Student: The target is a CxxH/CxxC protein from Halomonas.

Target sequence: MRPITLDLDPQGRRILSCACGTIEIARANDWQEFTIEALDHDLARVTCDRCDRQARLGLDVEPSPSPQPTW

Starting minibinder sequence: SKKEIERLIKELAKKADEAEDTIEGVVNALELMAKIINKSKKKSTMYKLLRILRRMIRKFPKYDYLLYFFYLQLMRVLNA

A model of the two together, with the target as the first chain:
């Protein structure tokens, strides 16, 4: 069982869940409870900020192509 | 505080009862549920959230895949 899981809703919102109980829904990489470290353009190391568990997850750094950052 | 958590749970119950049957309405309620889970891991709080979540699953069956993720998370905390 992975310590941190990523799930997507049909509109591309991302849900991160940690085995410690922490859970967050975010649309972009504006996470309050998790730290994201990009390892490749489609791979990230995710750390739960409450318990320090880590996992490597397939994360698209941006939800869709954009000519300008919106965040 | 215990009073802050109780206020948030009442707000969540109202938000879930008033939510439109849309992804935005369901996600708005789930964002508040996530906030409560992250602020308190007490089992009494988790059971109250579970009651609200069960009502949401009955009310919004087309979003059961999303609500199921929260159900699993509540069970993780309850079984910890």
């Amino acid at each position: 069982m992975r310590p941190i899981t990523l799930d997507l809703d049909p509109q591309g919102r991302r849900i991160l869940s940690c085995a410690c109980g922490t859970i967050e829904i975010a649309r972009a990489n504006d996470w309050q409870e998790f730290t994201i470290e990009a390892l490749d353009h489609d791979l990230a190391r995710v750390t739960c900020d409450r318990c320090d568990r880590q996992a490597r997850l397939g994360l698209d750094v941006e939800p869709s192509p954009s000519p300008q950052p919106t965040w | 505080s215990k009073k802050e958590i109780e206020r948030l749970i009442k707000e969540l119950a109202k938000k879930a009862d008033e939510a439109e049957d849309t992804i935005e309405g369901v996600v708005n309620a789930l964002e508040l549920m996530a906030k409560i889970i992250n602020k308190s891991k007490k089992k009494s709080t988790m059971y109250k959230l579970l009651r609200i979540l069960r009502r949401m699953i009955r009310k919004f069956p087309k979003y059961d895949y999303l609500l199921y993720f929260f159900y699993l998370q509540l069970m993780r905390v309850l079984n910890a």

All structures and binding effects here are a model's predictions, with no assay behind them.

The first step is N38Y in the binder. How does it fare?

Tutor: N38, in helix 2, rests against target T22 and hydrogen-bonds to the backbone of target I23, while its own backbone bonds to target R50. The substitution is computed to be unfavorable, and the variant has no reliable placement on the target. Tyrosine probably cannot reproduce the short amide's backbone bond. The starting design remains the parent, the best so far, on which each step is built.

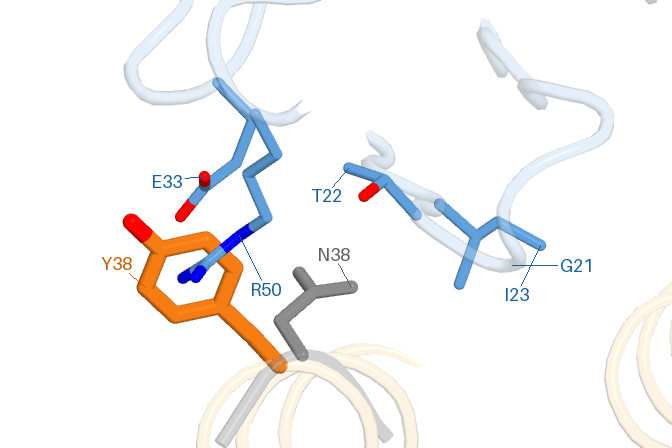
N38Y is overlaid on the parent's pose near target T22, I23 and R50, with the old side chain gray, the new one orange and target residues blue. Throughout, dashed lines are the polar contacts of just the one model drawn; a bond that most other predictions lack is treated as absent in the text.

Student: What about K10A with V77I?

Tutor: Binder K10, in helix 1, has no lasting contact with the target, and V77, in helix 4, touches target G21. The pair scores level with the parent and is not kept. A10 has no steady partner either, and I77 still meets G21, so the extra methyl group seems to add little.

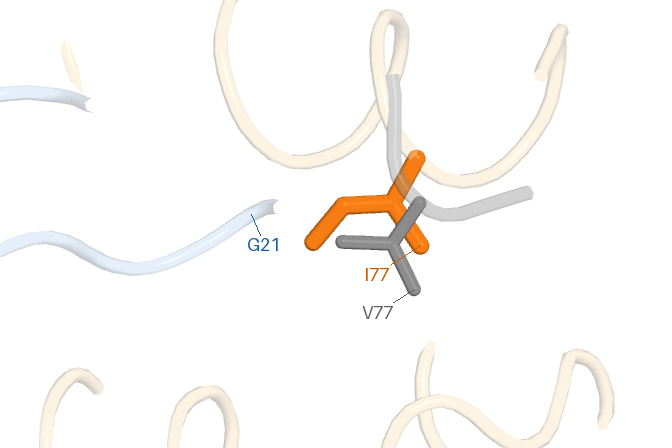
V77I is shown beside target G21.

Student: And F69N?

Tutor: F69, in helix 4, lies against target D7 and I15. The change is computed to be roughly neutral, so the parent stays. Asparagine touches the same residues. If a small polar side chain does about as well, the aromatic ring is probably not being put to good use.

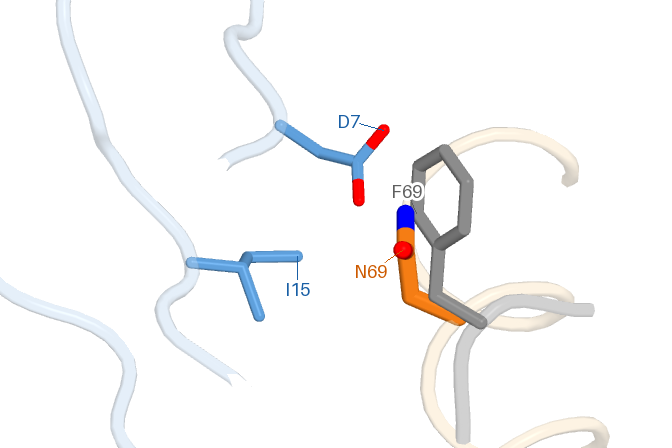
F69N appears with target D7 and I15.

Student: What happens with L30I and N38T together?

Tutor: Both are in helix 2, where L30 only grazes target I25 and N38 bonds to the backbone of target I23. This variant scores below the parent and is dropped. Its binding position is uncertain. Threonine is polar but may be too short to make asparagine's bond, although L30I could share the blame.

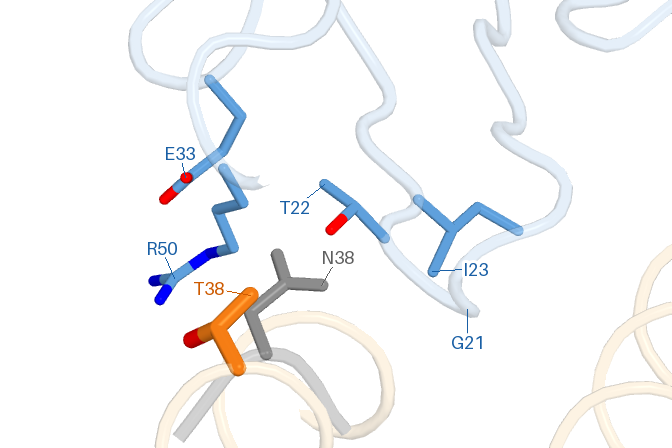
N38T is superimposed on the parent's pose beside target T22, I23 and R50.

Student: How do Q73M and R76D do as a pair?

Tutor: These helix 4 residues hold the target's main chain. Q73 hydrogen-bonds to the backbone of target C18, G21 and T22, while R76 bonds to that of C18 and leans on target A19. Replacing both is expected to hurt, so the parent stands. No dependable arrangement emerges. Neither new side chain is a hydrogen-bond donor, which may explain it, but their effects cannot be separated.

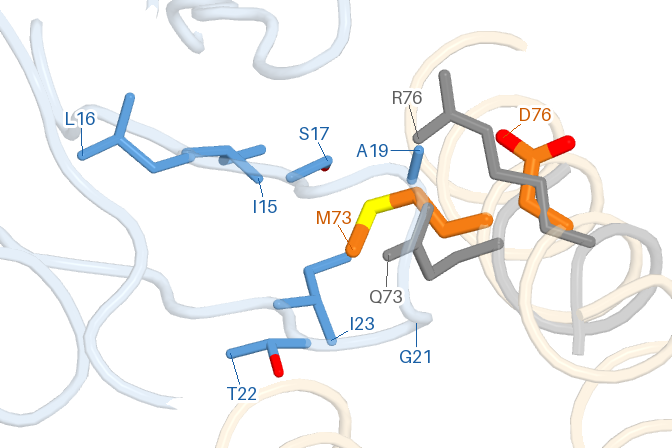
Q73M and R76D are overlaid on the parent's pose near target A19, G21, T22 and I23.

Student: What does F70Y do?

Tutor: F70, in helix 4, sits against target I23 and I25. Tyrosine scores below it and is not kept. The model cannot place this variant with confidence. The added hydroxyl plausibly lands among hydrophobic side chains, where it would shed water without finding a new partner.

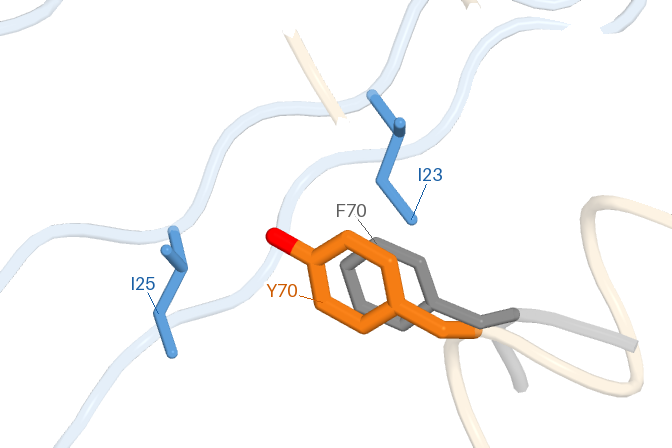
F70Y is drawn with target I23 and I25.

Student: And Q73S on its own?

Tutor: Besides making its backbone bonds, Q73 nestles against target G21 and I23. Serine is computed to be unfavorable, and glutamine stays. The new contacts are unclear. Serine can hydrogen-bond, but it probably falls short of the backbone groups that glutamine reaches.

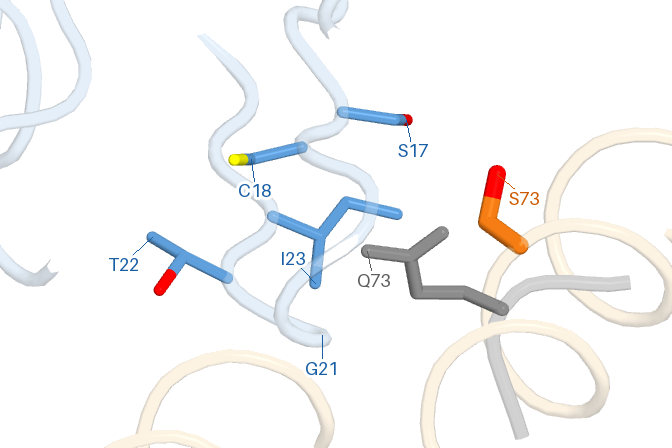
Q73S is set on the parent's pose among target C18, G21, T22 and I23.

Student: How does N38I compare with the parent?

Tutor: This replaces the asparagine that touches target T22 and bonds to the backbone of target I23. It is expected to hurt and is set aside. There is no trustworthy bound structure to inspect, but isoleucine is of broadly similar size and has no polar group, which points to the missing amide.

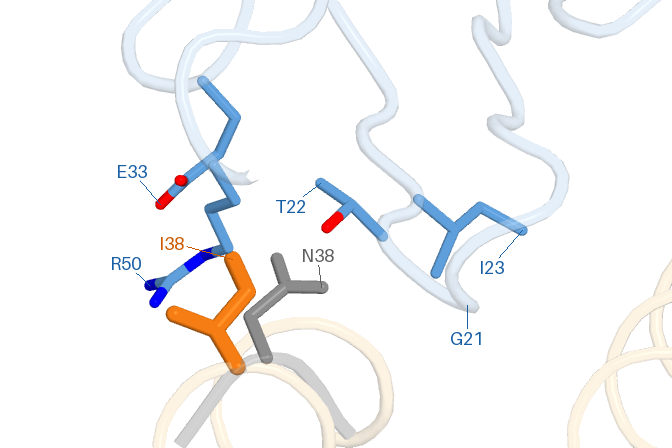
N38I is overlaid on the parent's pose by target T22, I23 and R50.

Student: What about Q73V?

Tutor: Here again is the glutamine bonded to the main chain of target C18, G21 and T22. Valine scores below it, leaving the parent unchanged. The variant's placement is unresolved. As with serine and methionine, the likely cost is losing an amide that reaches into this bend of the target.

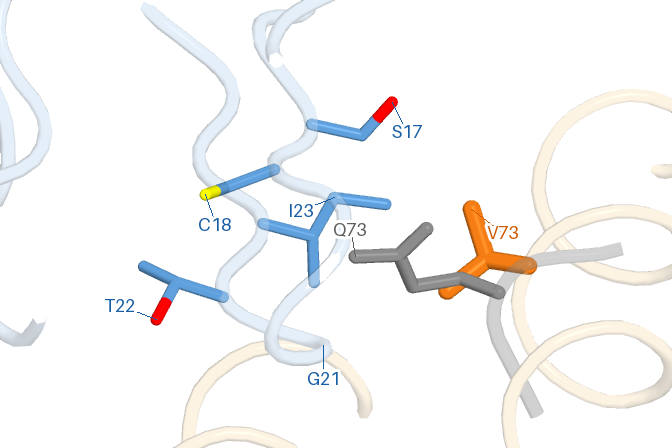
Q73V is shown among target C18, G21, T22 and I23.

Student: And V77I without K10A?

Tutor: V77 meets target G21 from near the end of helix 4. The variant scores about even with the parent and is not adopted. Isoleucine keeps that contact, as it does in the paired step, so either branched side chain appears adequate.

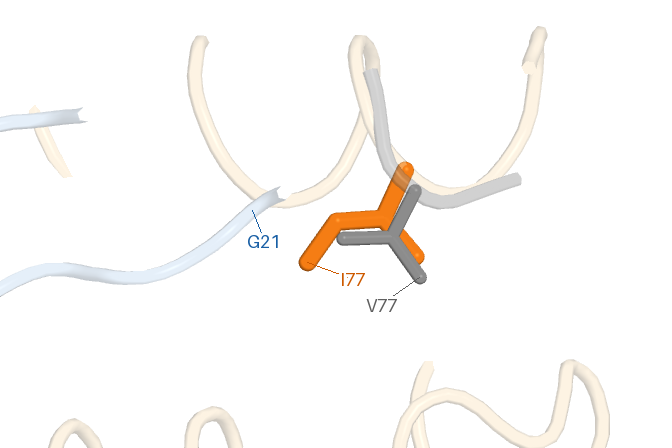
V77I is drawn next to target G21.

Student: What comes of N38L with F69Y?

Tutor: N38 bonds to the backbone of target I23, and F69 touches target D7 and I15. The combination is computed to be unfavorable and is discarded. It yields no clear binding mode. Leucine resembles asparagine in shape but lacks its hydrogen bonding, which fits the other results at position 38, though the tyrosine may also contribute.

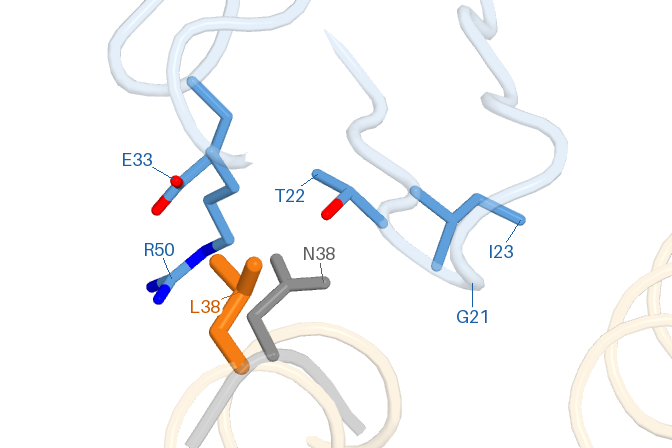
N38L is superimposed on the parent's pose near target T22, I23 and R50.

Student: How about I57K?

Tutor: I57, in helix 3, has no stable contact with the target. The substitution scores above the parent, and this variant becomes the new parent. K57 lies against target W71, the last residue of that chain. Binder L53 and D64 now touch W71 too, with D64 hydrogen-bonding to it. Lysine's long carbon chain can lie along an indole ring, so it may help form a berth for the target's tail.

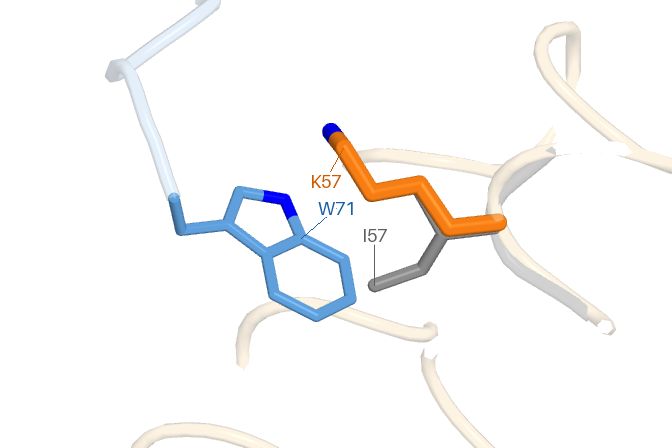
I57K is shown with target W71, the old binder overlaid on the new pose.

Student: And I37Y with F69K?

Tutor: I37, in helix 2, contacts target I23, while F69 rests on target D7 and I15. This pair scores far below the parent and is dropped. The predicted complex is too uncertain to give contacts. Tyrosine might crowd target I23, and lysine, despite the nearby acid, might bury a charge against target I15. Either or both could be responsible.

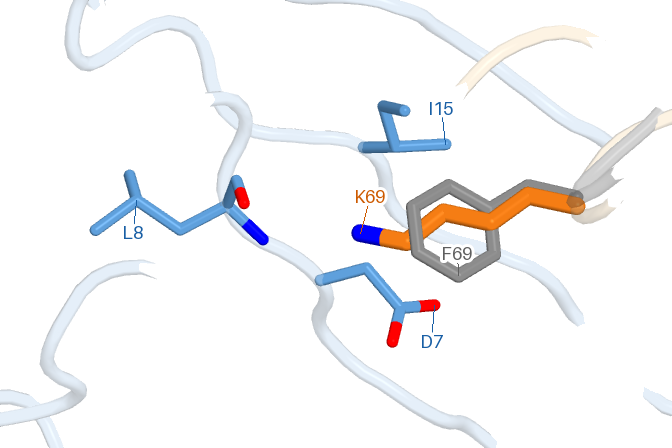
F69K is placed on the parent's pose beside target D7, L8 and I15.

Student: What does F69I do?

Tutor: It removes the same ring from beside target D7 and I15. The change is computed to be strongly favorable and joins I57K in the parent. I69 touches those same residues, so the contacts alone do not explain the gain. A compact, branched hydrophobe may fit this strand surface better than either a bulky ring or polar asparagine.

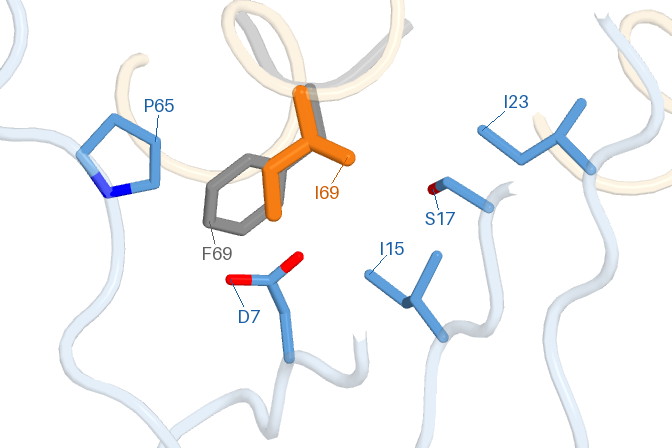
F69I appears with target D7, I15, S17 and I23.

Student: How do I23A and L72R fare together?

Tutor: The binder's own I23, in helix 2, touches target Q11, and L72, in helix 4, has no consistent partner on the target. The pair is expected to help, and both are carried forward. A23 fits against target P10 and Q11, while R72 forms a salt bridge with target D7 and a hydrogen bond to target S17.

Elsewhere, binder E31 gains a salt bridge to target R13, and binder N38 and R54 pick up target E33 and W71, respectively. Binder I37, K41 and Y65 lose their respective contacts with target I23, G21 and D9. Arginine's polar bonds are a plausible cause, and alanine may allow a closer approach, but neither substitution is tried alone.

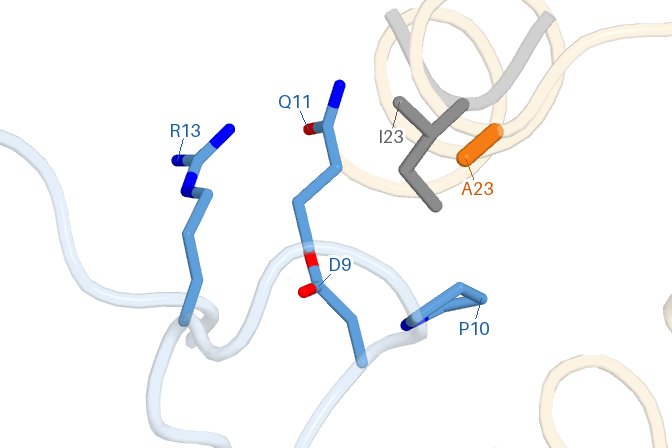
Binder I23A is shown near target D9, P10, Q11 and R13.

Student: And K39E?

Tutor: K39, in helix 2, only brushes target R50. Reversing its charge is computed to make little difference, so lysine stays. E39 is just as marginal a contact. An acid could attract the arginine, but apparently does not engage it closely enough to matter.

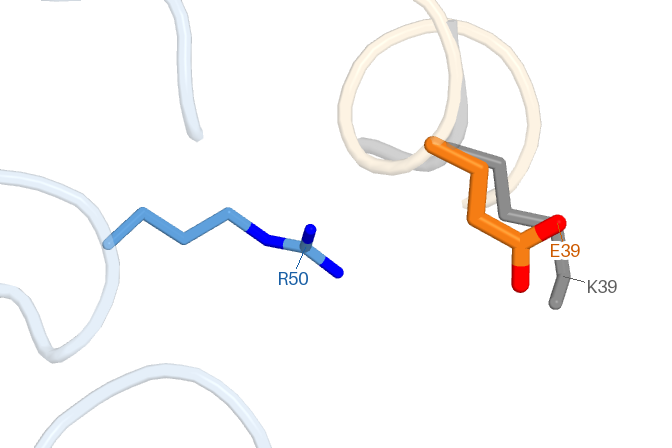
K39E is drawn beside target R50.

Student: Which design ranks highest overall?

Tutor: The one carrying I23A, I57K, F69I and L72R. It scores far above the start, and its interface is predicted with confidence.

Final sequence: SKKEIERLIKELAKKADEAEDTAEGVVNALELMAKIINKSKKKSTMYKLLRILRRMKRKFPKYDYLLYIFYRQLMRVLNA

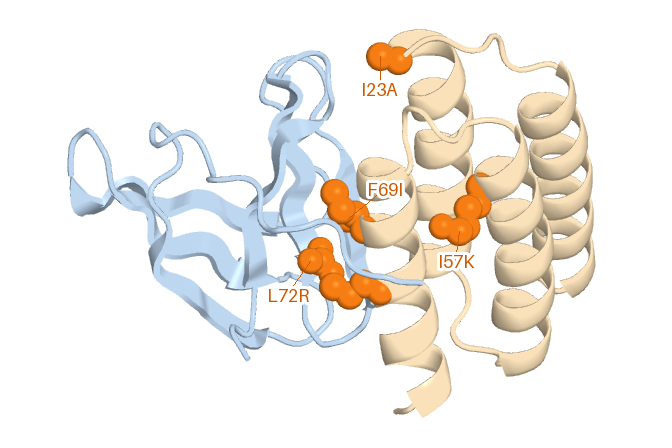
The whole final complex is shown with the target pale blue, the binder pale orange and side chains that differ from the start as orange spheres.

Student: So what does this target want from a binder?

Tutor: The predictions favor amides that bond to its backbone: binder N38 at target I23, and binder Q73 at target C18, G21 and T22. Binder R76 adds a bond to C18, though its own worth is not isolated. Next to these, they favor hydrophobic cover for the target's strand isoleucines, with binder F70 on I23 and I25 and, especially, binder I69 on I15.

Around that core, the best model pairs binder R72 with target D7, and binder E31 with target R13 and R27. It sets the binder's small A23 by target P10 and Q11, and cradles target W71 with binder K57 and its neighbors.

The predictions argue against replacing either amide, adding a hydroxyl at binder position 70, or combining tyrosine at 37 with lysine at 69. Isoleucine at 77 or glutamate at 39 is expected to offer little.